# Nanobody mutations at a helical face of LuxU

This site on the phosphorelay protein LuxU posed a problem of mixed chemistry: its helices set hydrophobic side chains among glutamates and small polar residues. A binder had to cover greasy surface while making up for any water it stripped from polar groups. Every structure and binding verdict here came from prediction, and none was measured.

Target sequence: MKFMNRDKLEQLTREIGQDNIPTLLGIFTGELVTYQTQLSKGDLAEKMTYMKEICHALKSSAASFGAESLCEFAIDIDAQVKGGKLQEDQSKVDRMLENLSETHTCYLEFLESIK

Starting nanobody: QVQLQESGGGLVQAGGSLRLSCAASGFTSDSYWDGWYRQAPGKEREFVAWIGPIGVTLYADSVKGRFTISRDNAKNTVYLQMNSLKPEDTAVYYCARFLFSVGPVQLYWGQGTQVTVSS

Backbone model:
């Protein structure tokens, strides 16, 4: 799974127009920074609650941007929530933070390359 | 079928305030981002403010600290509170919704509302 699928980004560009892409990427990368910052706060229970919320939100947006690794992680967490099987687990929070960071780096570098 | 309708624009003195509203109707998805954009005469449309499905907000640097975006999910309405207005804020303001799905992303725009800030 890729952190950034270039073919999906090209498809997104065709769908919404080249003029809108820098704005949309700016919003996506800004959300990833906010998610990282907020997920780093609080005790484990609070982090798990926030992770559930952002994973549910990311299922569609990460897919649309081609953030496949982030999308796969989000789908897995959201499925565990819906199945009532997600236990408090700092290692899952750490993996999510790492995935958010890696994805953010890829999309920020791409955004800066097209400005 | 789907509709975004802005209101609340007008003429205001520099330093004044306005609150814009955007009423959304006809949408069936819950995977979307809402935002405000603006376009001054002779300029390209520019991003102003954004709010995501869980309430994360982002602002253009030019409006940070002066503008606040919010959403009332019960009313399907997005707001832009604009304080400390400057002549450079003069523009047509557009509500926008990015609708994310398994298929293509869809971008919807409102008709726009004029904001004029006199010095």
């Amino acid at each position: 799974m890729k952190f950034m699928n270039r073919d999906k980004l090209e498809q997104l560009t065709r769908e919404i127009g080249q003029d809108n892409i820098p704005t949309l990427l700016g919003i996506f990368t800004g959300e990833l920074v906010t998610y990282q910052t907020q997920l780093s706060k609080g005790d484990l229970a609070e982090k798990m609650t926030y992770m559930k919320e952002i994973c549910h939100a990311l299922k569609s947006s990460a897919a649309s941007f081609g953030a496949e690794s982030l999308c796969e992680f989000a789908i897995d967490i959201d499925a565990q929530v819906k199945g009532g099987k997600l236990q408090e687990d700092q290692s899952k929070v750490d993996r999510m933070l790492e995935n958010l960071s890696e994805t953010h780096t890829c999309y920020l570098e791409f955004l800066e390359s097209i400005k | 079928q789907v509709q975004l309708q802005e209101s609340g624009g007008g003429l205001v003195q520099a330093g004044g305030s306005l609150r814009l509203s955007c009423a959304a109707s006809g949408f069936t998805s819950d995977s979307y981002w809402d935002g405000w954009y603006r376009q001054a005469p002779g300029k390209e449309r520019e991003f102003v403010a954004w709010i995501g499905p869980i309430g994360v907000t982002l602002y253009a640097d030019s409006v940070k600290g002066r503008f606040t975006i919010s959403r009332d999910n019960a009313k399907n309405t997005v707001y832009l509170q604009m304080n400390s207005l400057k002549p450079e804020d003069t523009a047509v303001y557009y509500c926008a919704r990015f609708l994310f799905s398994v298929g293509p992303v869809q971008l919807y725009w409102g008709q726009g509302t004029q904001v004029t800030v006199s010095s």

Numbering runs sequentially along each chain, without an antibody scheme. Each variant was made from the current lead, the best design up to that point, and only improvements were carried forward.

1. When F100→I was introduced, the predicted verdict was impaired binding. In the binder's CDR3, phenylalanine had lain against target S60, S61, S64 and F65, whereas isoleucine reached only the first two. Its branch next to the backbone may have fitted this serine-rich surface poorly.

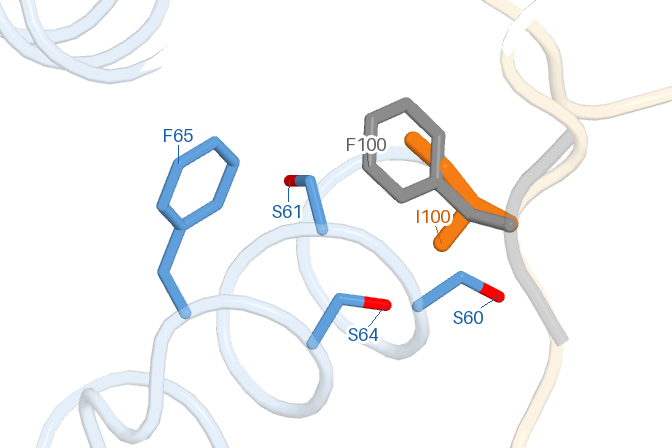
F100→I beside target S60, S61, S64 and F65, with the old side chain gray, the new one orange and target residues blue. Each close-up shows one of several predicted models, with close polar atoms joined by dashes; only those that persist from model to model count as bonds in the text.

2. The L58→Y variant was no different from the current lead in modelled binding. This CDR2 residue kept target I27 and G30 and added a hydrogen bond to the E31 backbone. Nearby contacts with target Y35 and I54 disappeared, perhaps offsetting the gain.

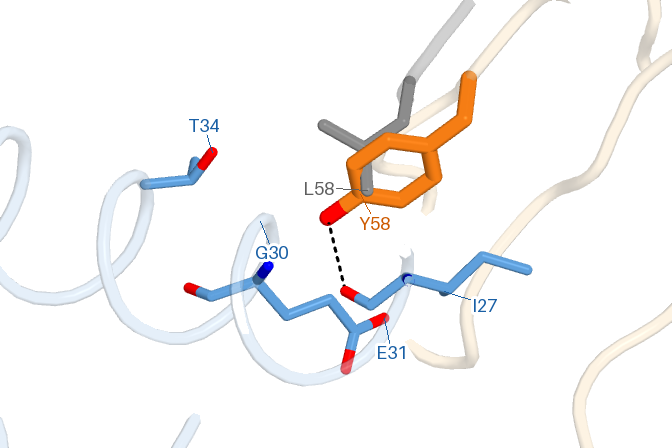
L58→Y with target I27, G30, E31 and T34.

3. Introducing P104→H left predicted affinity about level. Like proline, histidine rested on target E15 from CDR3, and it added hydrogen bonds to Q11, E15 and, through its backbone, S64. Such bonds often merely replace bonds to water.

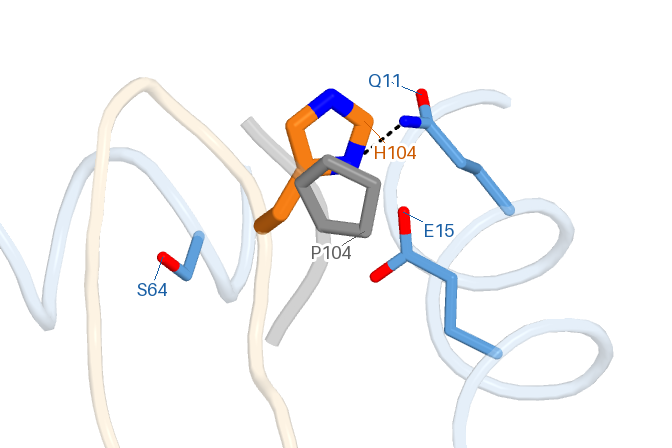
P104→H with target Q11, E15 and S64.

4. F100→D, compared with the current lead, produced looser computed binding. Aspartate touched only target S60, giving up S61, S64 and F65. A short, charged side chain was probably costly to bury where it found no partner.

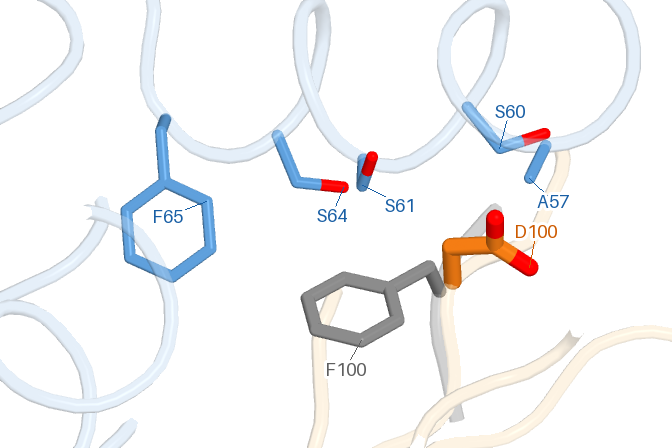
F100→D with target A57, S60, S61, S64 and F65.

5. With I54→L, the prediction was improved binding, and the mutation was kept. This CDR2 side chain stayed against target E53 and I54 but exchanged Y50 for Y35 and A57. As the two isomers are similarly hydrophobic, shape was the likely cause.

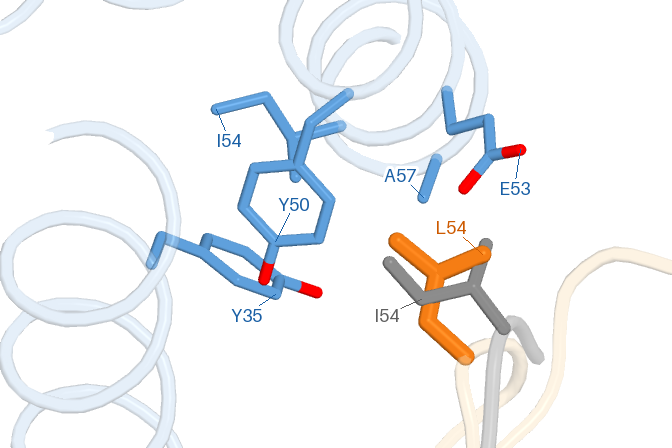
I54→L with target Y35, Y50, E53, I54 and A57.

6. The variant combining S31→G, L54→I and F100→Y was predicted to be a far weaker binder. In CDR1, glycine lost a marginal contact with target S60. Isoleucine traded target A57 for Y50, and tyrosine missed target S64 and F65. Reversing the previous gain probably contributed, but the three effects could not be separated.

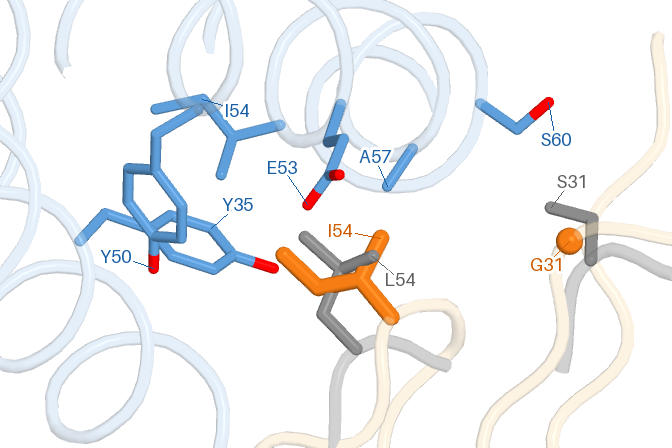
L54→I and S31→G with target Y35, Y50, E53, I54, A57 and S60.

7. Introducing G52→A and F98→L raised predicted affinity, and both joined the lead. In CDR2, alanine settled against target E31, which glycine had only grazed, while leucine in CDR3 preserved the contact with target L24. Binder W33 lost its hydrogen bond to target E31. The added methyl may have filled a gap, though neither mutation was tried alone.

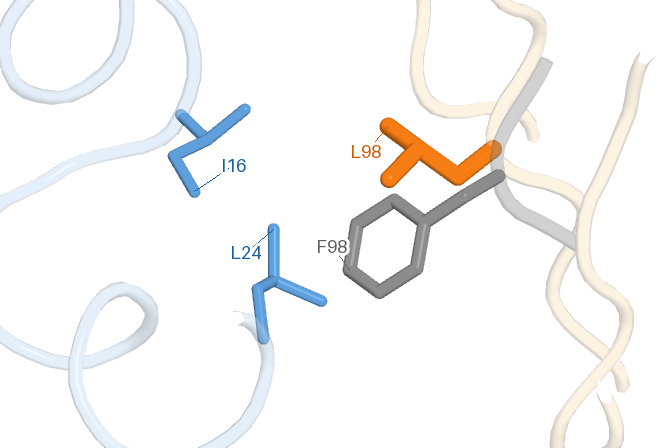
F98→L with target I16 and L24.

8. L54→Y gave looser modelled binding than the current lead. Tyrosine retained target Y35, E53 and I54 but ceded A57 to binder P53. The long, flat ring apparently matched this patch less well than leucine.

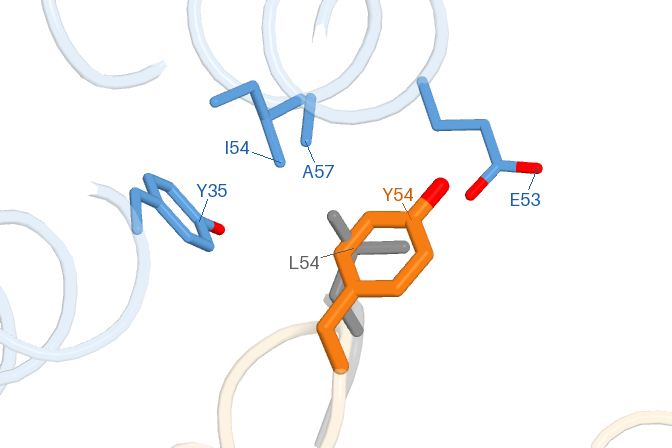
L54→Y with target Y35, E53, I54 and A57.

9. When A52→N and V105→H went in together, predicted binding suffered. Asparagine replaced alanine's packing with hydrogen bonds to target E31 and Y35. In CDR3, histidine kept target L12 and added side-chain bonds to E15 and S64. The new bonds may not have repaid the cost of dehydrating polar groups, but either mutation could have been responsible.

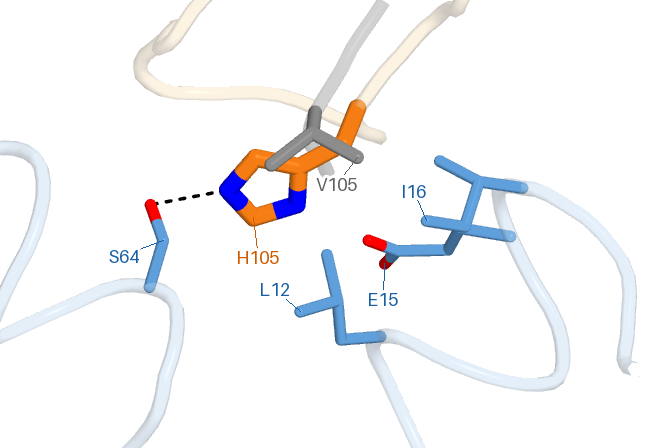
V105→H with target L12, E15, I16 and S64.

10. The W33→M variant was a stronger binder in the prediction and became the current lead. In CDR1, tryptophan had covered target L24, I27, F28 and F65, and methionine held only the first two. Meanwhile, hydrogen bonds formed from binder W50 to target T23 and from the binder's S101 backbone to target S64. A smaller, flexible side chain may have let its surroundings seat better.

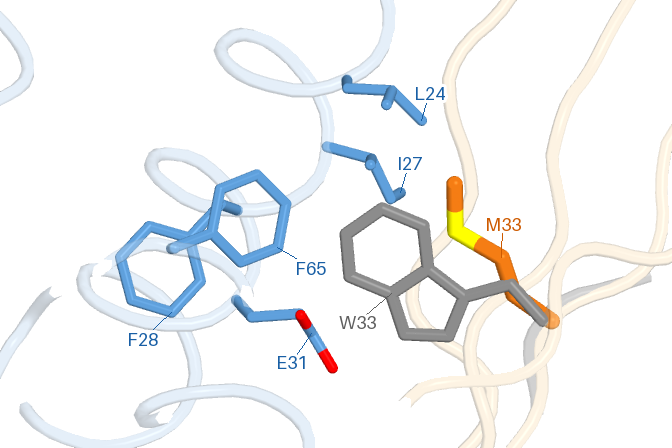
W33→M with target L24, I27, F28, E31 and F65.

11. Introducing F100→L and V102→I kept computed affinity roughly unchanged. Leucine held target S60 and S61 but released S64 and F65. Further along CDR3, isoleucine retained a backbone bond to target K8 and picked up A63. Gains may have balanced losses, and in this pairing position 100 did not need a ring.

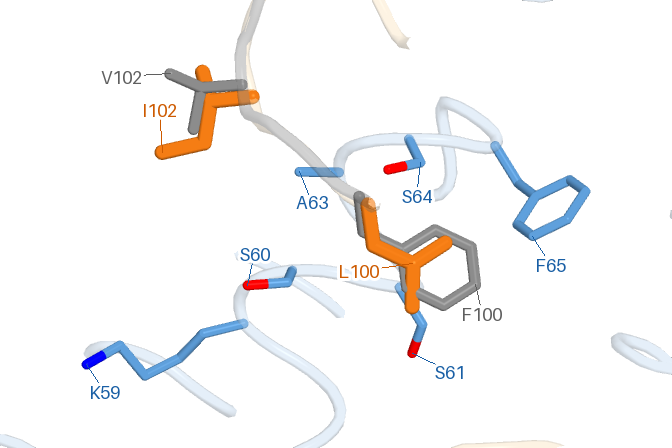
F100→L and V102→I with target K59, S60, S61, A63, S64 and F65.

12. L54→Y, now in the lead carrying M33, produced looser predicted binding. Tyrosine hydrogen-bonded to the backbone of target E53, but of leucine's four packing partners it kept only Y35. One polar bond seemed a poor exchange for that fit.

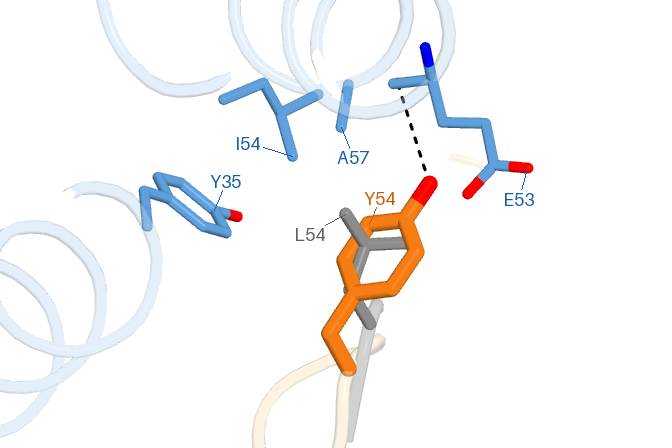
L54→Y beside target Y35, E53, I54 and A57.

13. For V102→M, the computed verdict was essentially no change in binding. The backbone bond to target K8 gave way to a contact with target I75, plausibly an even trade.

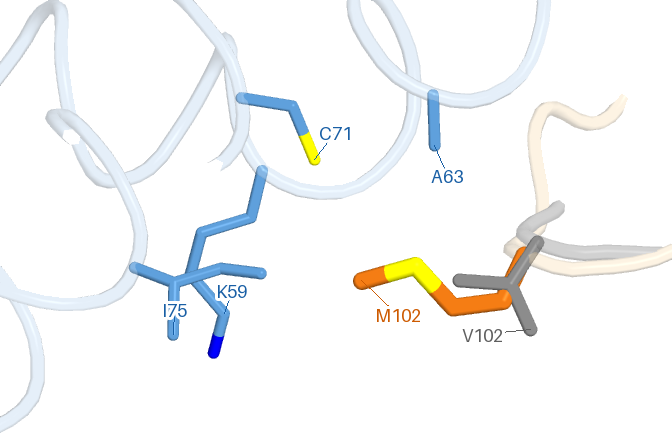
V102→M with target K59, A63, C71 and I75.

14. The P104→A variant was modelled as a weaker binder than the current lead. Alanine left target E15 and made a backbone bond to S64, while binder S101 and V102 lost theirs to target S64 and K8. Since histidine had been tolerated earlier, the lost cover over E15 may have mattered more than proline's rigidity.

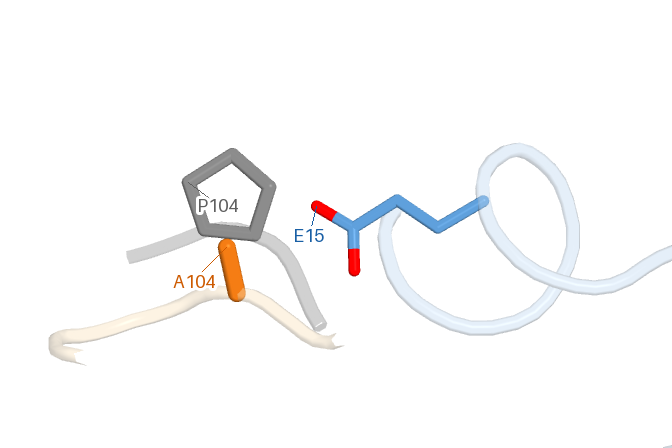
P104→A with target E15.

15. Introducing M33→Y, F100→L and V105→S raised predicted affinity, and all three were carried forward. Tyrosine kept target L24 and I27, reached F65 and hydrogen-bonded to E31. Leucine touched just target S60 and S61, and serine gave up packing against target L12 and E15 while keeping the backbone bond to E15. A ring tipped with a hydroxyl plausibly suited a greasy patch edged by glutamate, although no variant isolated its share.

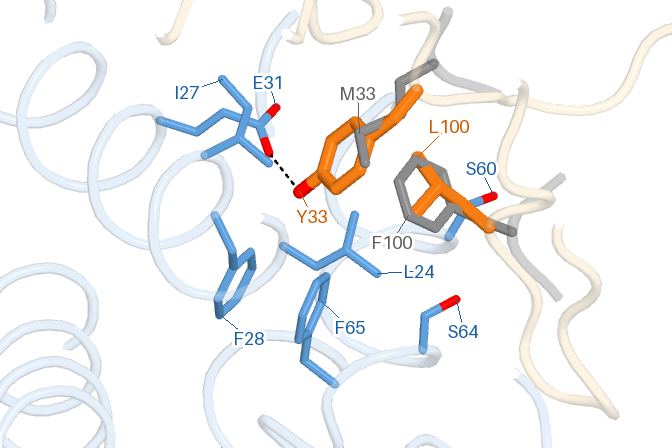
M33→Y and F100→L with target L24, I27, F28, E31, S60, S64 and F65.

16. S101→R produced modelled binding equivalent to the current lead's. Both residues bonded to target S64 through the CDR3 backbone, which may explain why the side chain mattered little.

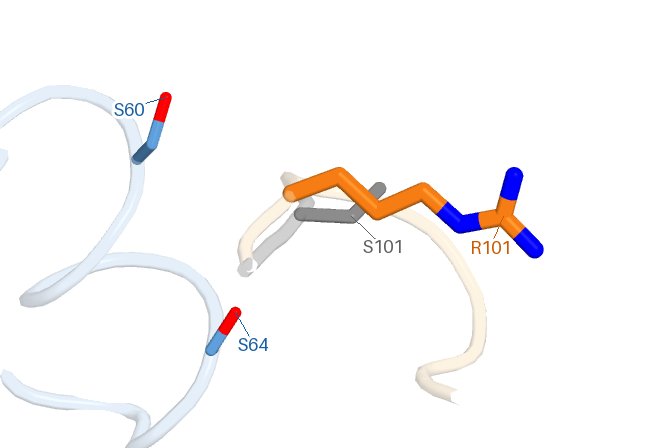
S101→R with target S60 and S64.

17. When Y33→K was introduced, the prediction was impaired binding. Lysine formed a salt bridge with target E31 and kept I27 but lost L24 and F65. Backbone bonds from CDR3 to target S64 and K8 also went. Pairing the charge apparently did not compensate for placing it on a hydrophobic patch.

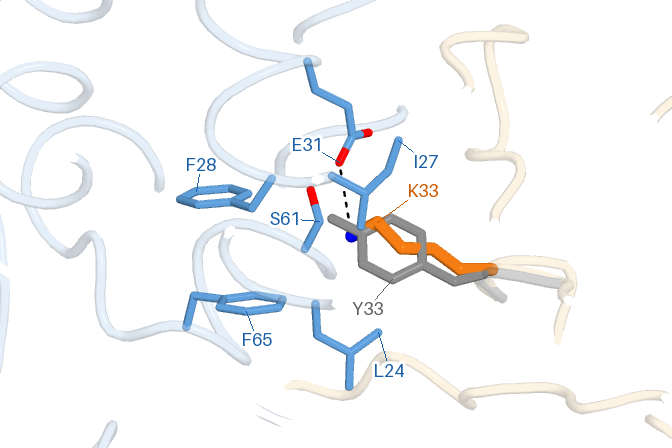
Y33→K with target L24, I27, F28, E31, S61 and F65.

18. The variant with W50→L and L100→Y was computed to be a weaker binder. In CDR2, tryptophan had spanned target T23, L24 and I27 and hydrogen-bonded to T23, whereas leucine met only I27. Tyrosine added target L12, S64 and F65, but binder Y33 lost target L24 and F65. Either the missing indole or crowding by the new ring could have been the cause.

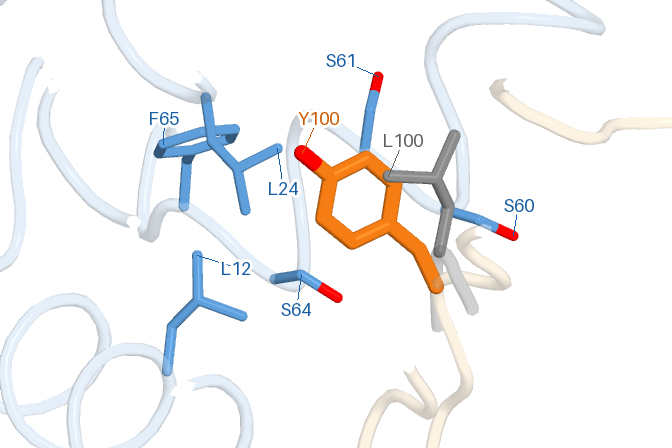
L100→Y with target L12, L24, S60, S61, S64 and F65.

19. Introducing L99→Y and L107→F lowered predicted affinity. Within CDR3, position 99 went from brushing target S64 to having no stable partner, and position 107 kept target I16 and N20. Those contacts explained little, though binder Y33's loss of target L24 and F65 suggested that the extra bulk had shifted the interface.

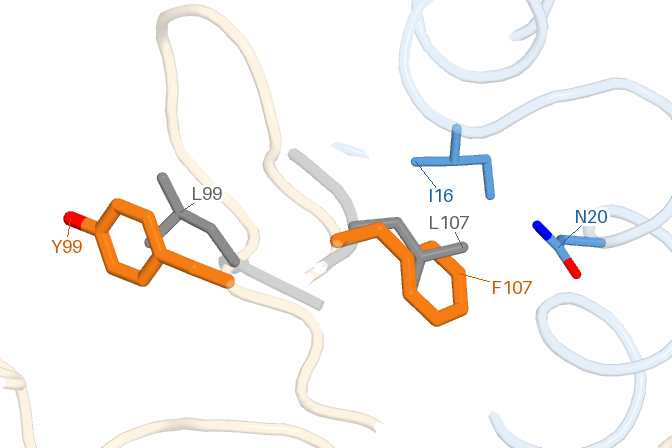
L107→F and L99→Y with target I16 and N20.

The best design overall was variant 15, which differed from the start by W33→Y, G52→A, I54→L, F98→L, F100→L and V105→S. It was predicted to bind far better than the starting nanobody, with a confidently modelled interface.

Final nanobody: QVQLQESGGGLVQAGGSLRLSCAASGFTSDSYYDGWYRQAPGKEREFVAWIAPLGVTLYADSVKGRFTISRDNAKNTVYLQMNSLKPEDTAVYYCARLLLSVGPSQLYWGQGTQVTVSS

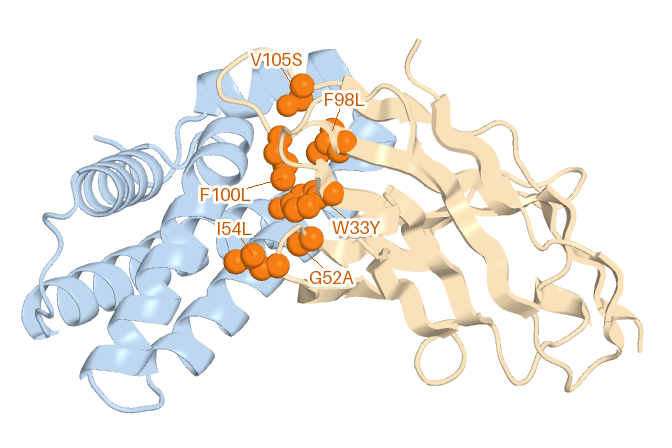
The final complex, with LuxU pale blue, the nanobody pale orange and the side chains that differ from the start as orange spheres.

Taken together, the predictions favored hydrophobic cover over target L24 and I27, with hydrogen bonds around its edge. Binder Y33 and W50 supplied both, bonding to target E31 and T23 respectively, with support from binder Y37, F47, V56, L58 and L98. Position 33 did best with an uncharged side chain smaller than tryptophan, and position 54 with leucine, which reached target Y35 and A57. Alanine at 52, leucine at 98 and 100, and serine at 105 were favored only as parts of combinations. CDR3 held target K8, E15 and S64 largely through its backbone, and its positions 101 and 102 tolerated other side chains.

The substitutions to avoid on the binder, by these predictions, were lysine at 33, tyrosine or isoleucine at 54, aspartate or isoleucine at 100, and alanine at 104. Shrinking W50, putting asparagine at 52 and adding rings at 99 and 107 were suspect too, though each was seen only alongside other mutations. Extra hydrogen bonds or a salt bridge did not improve predicted binding when they came at the expense of a well-fitted nonpolar side chain.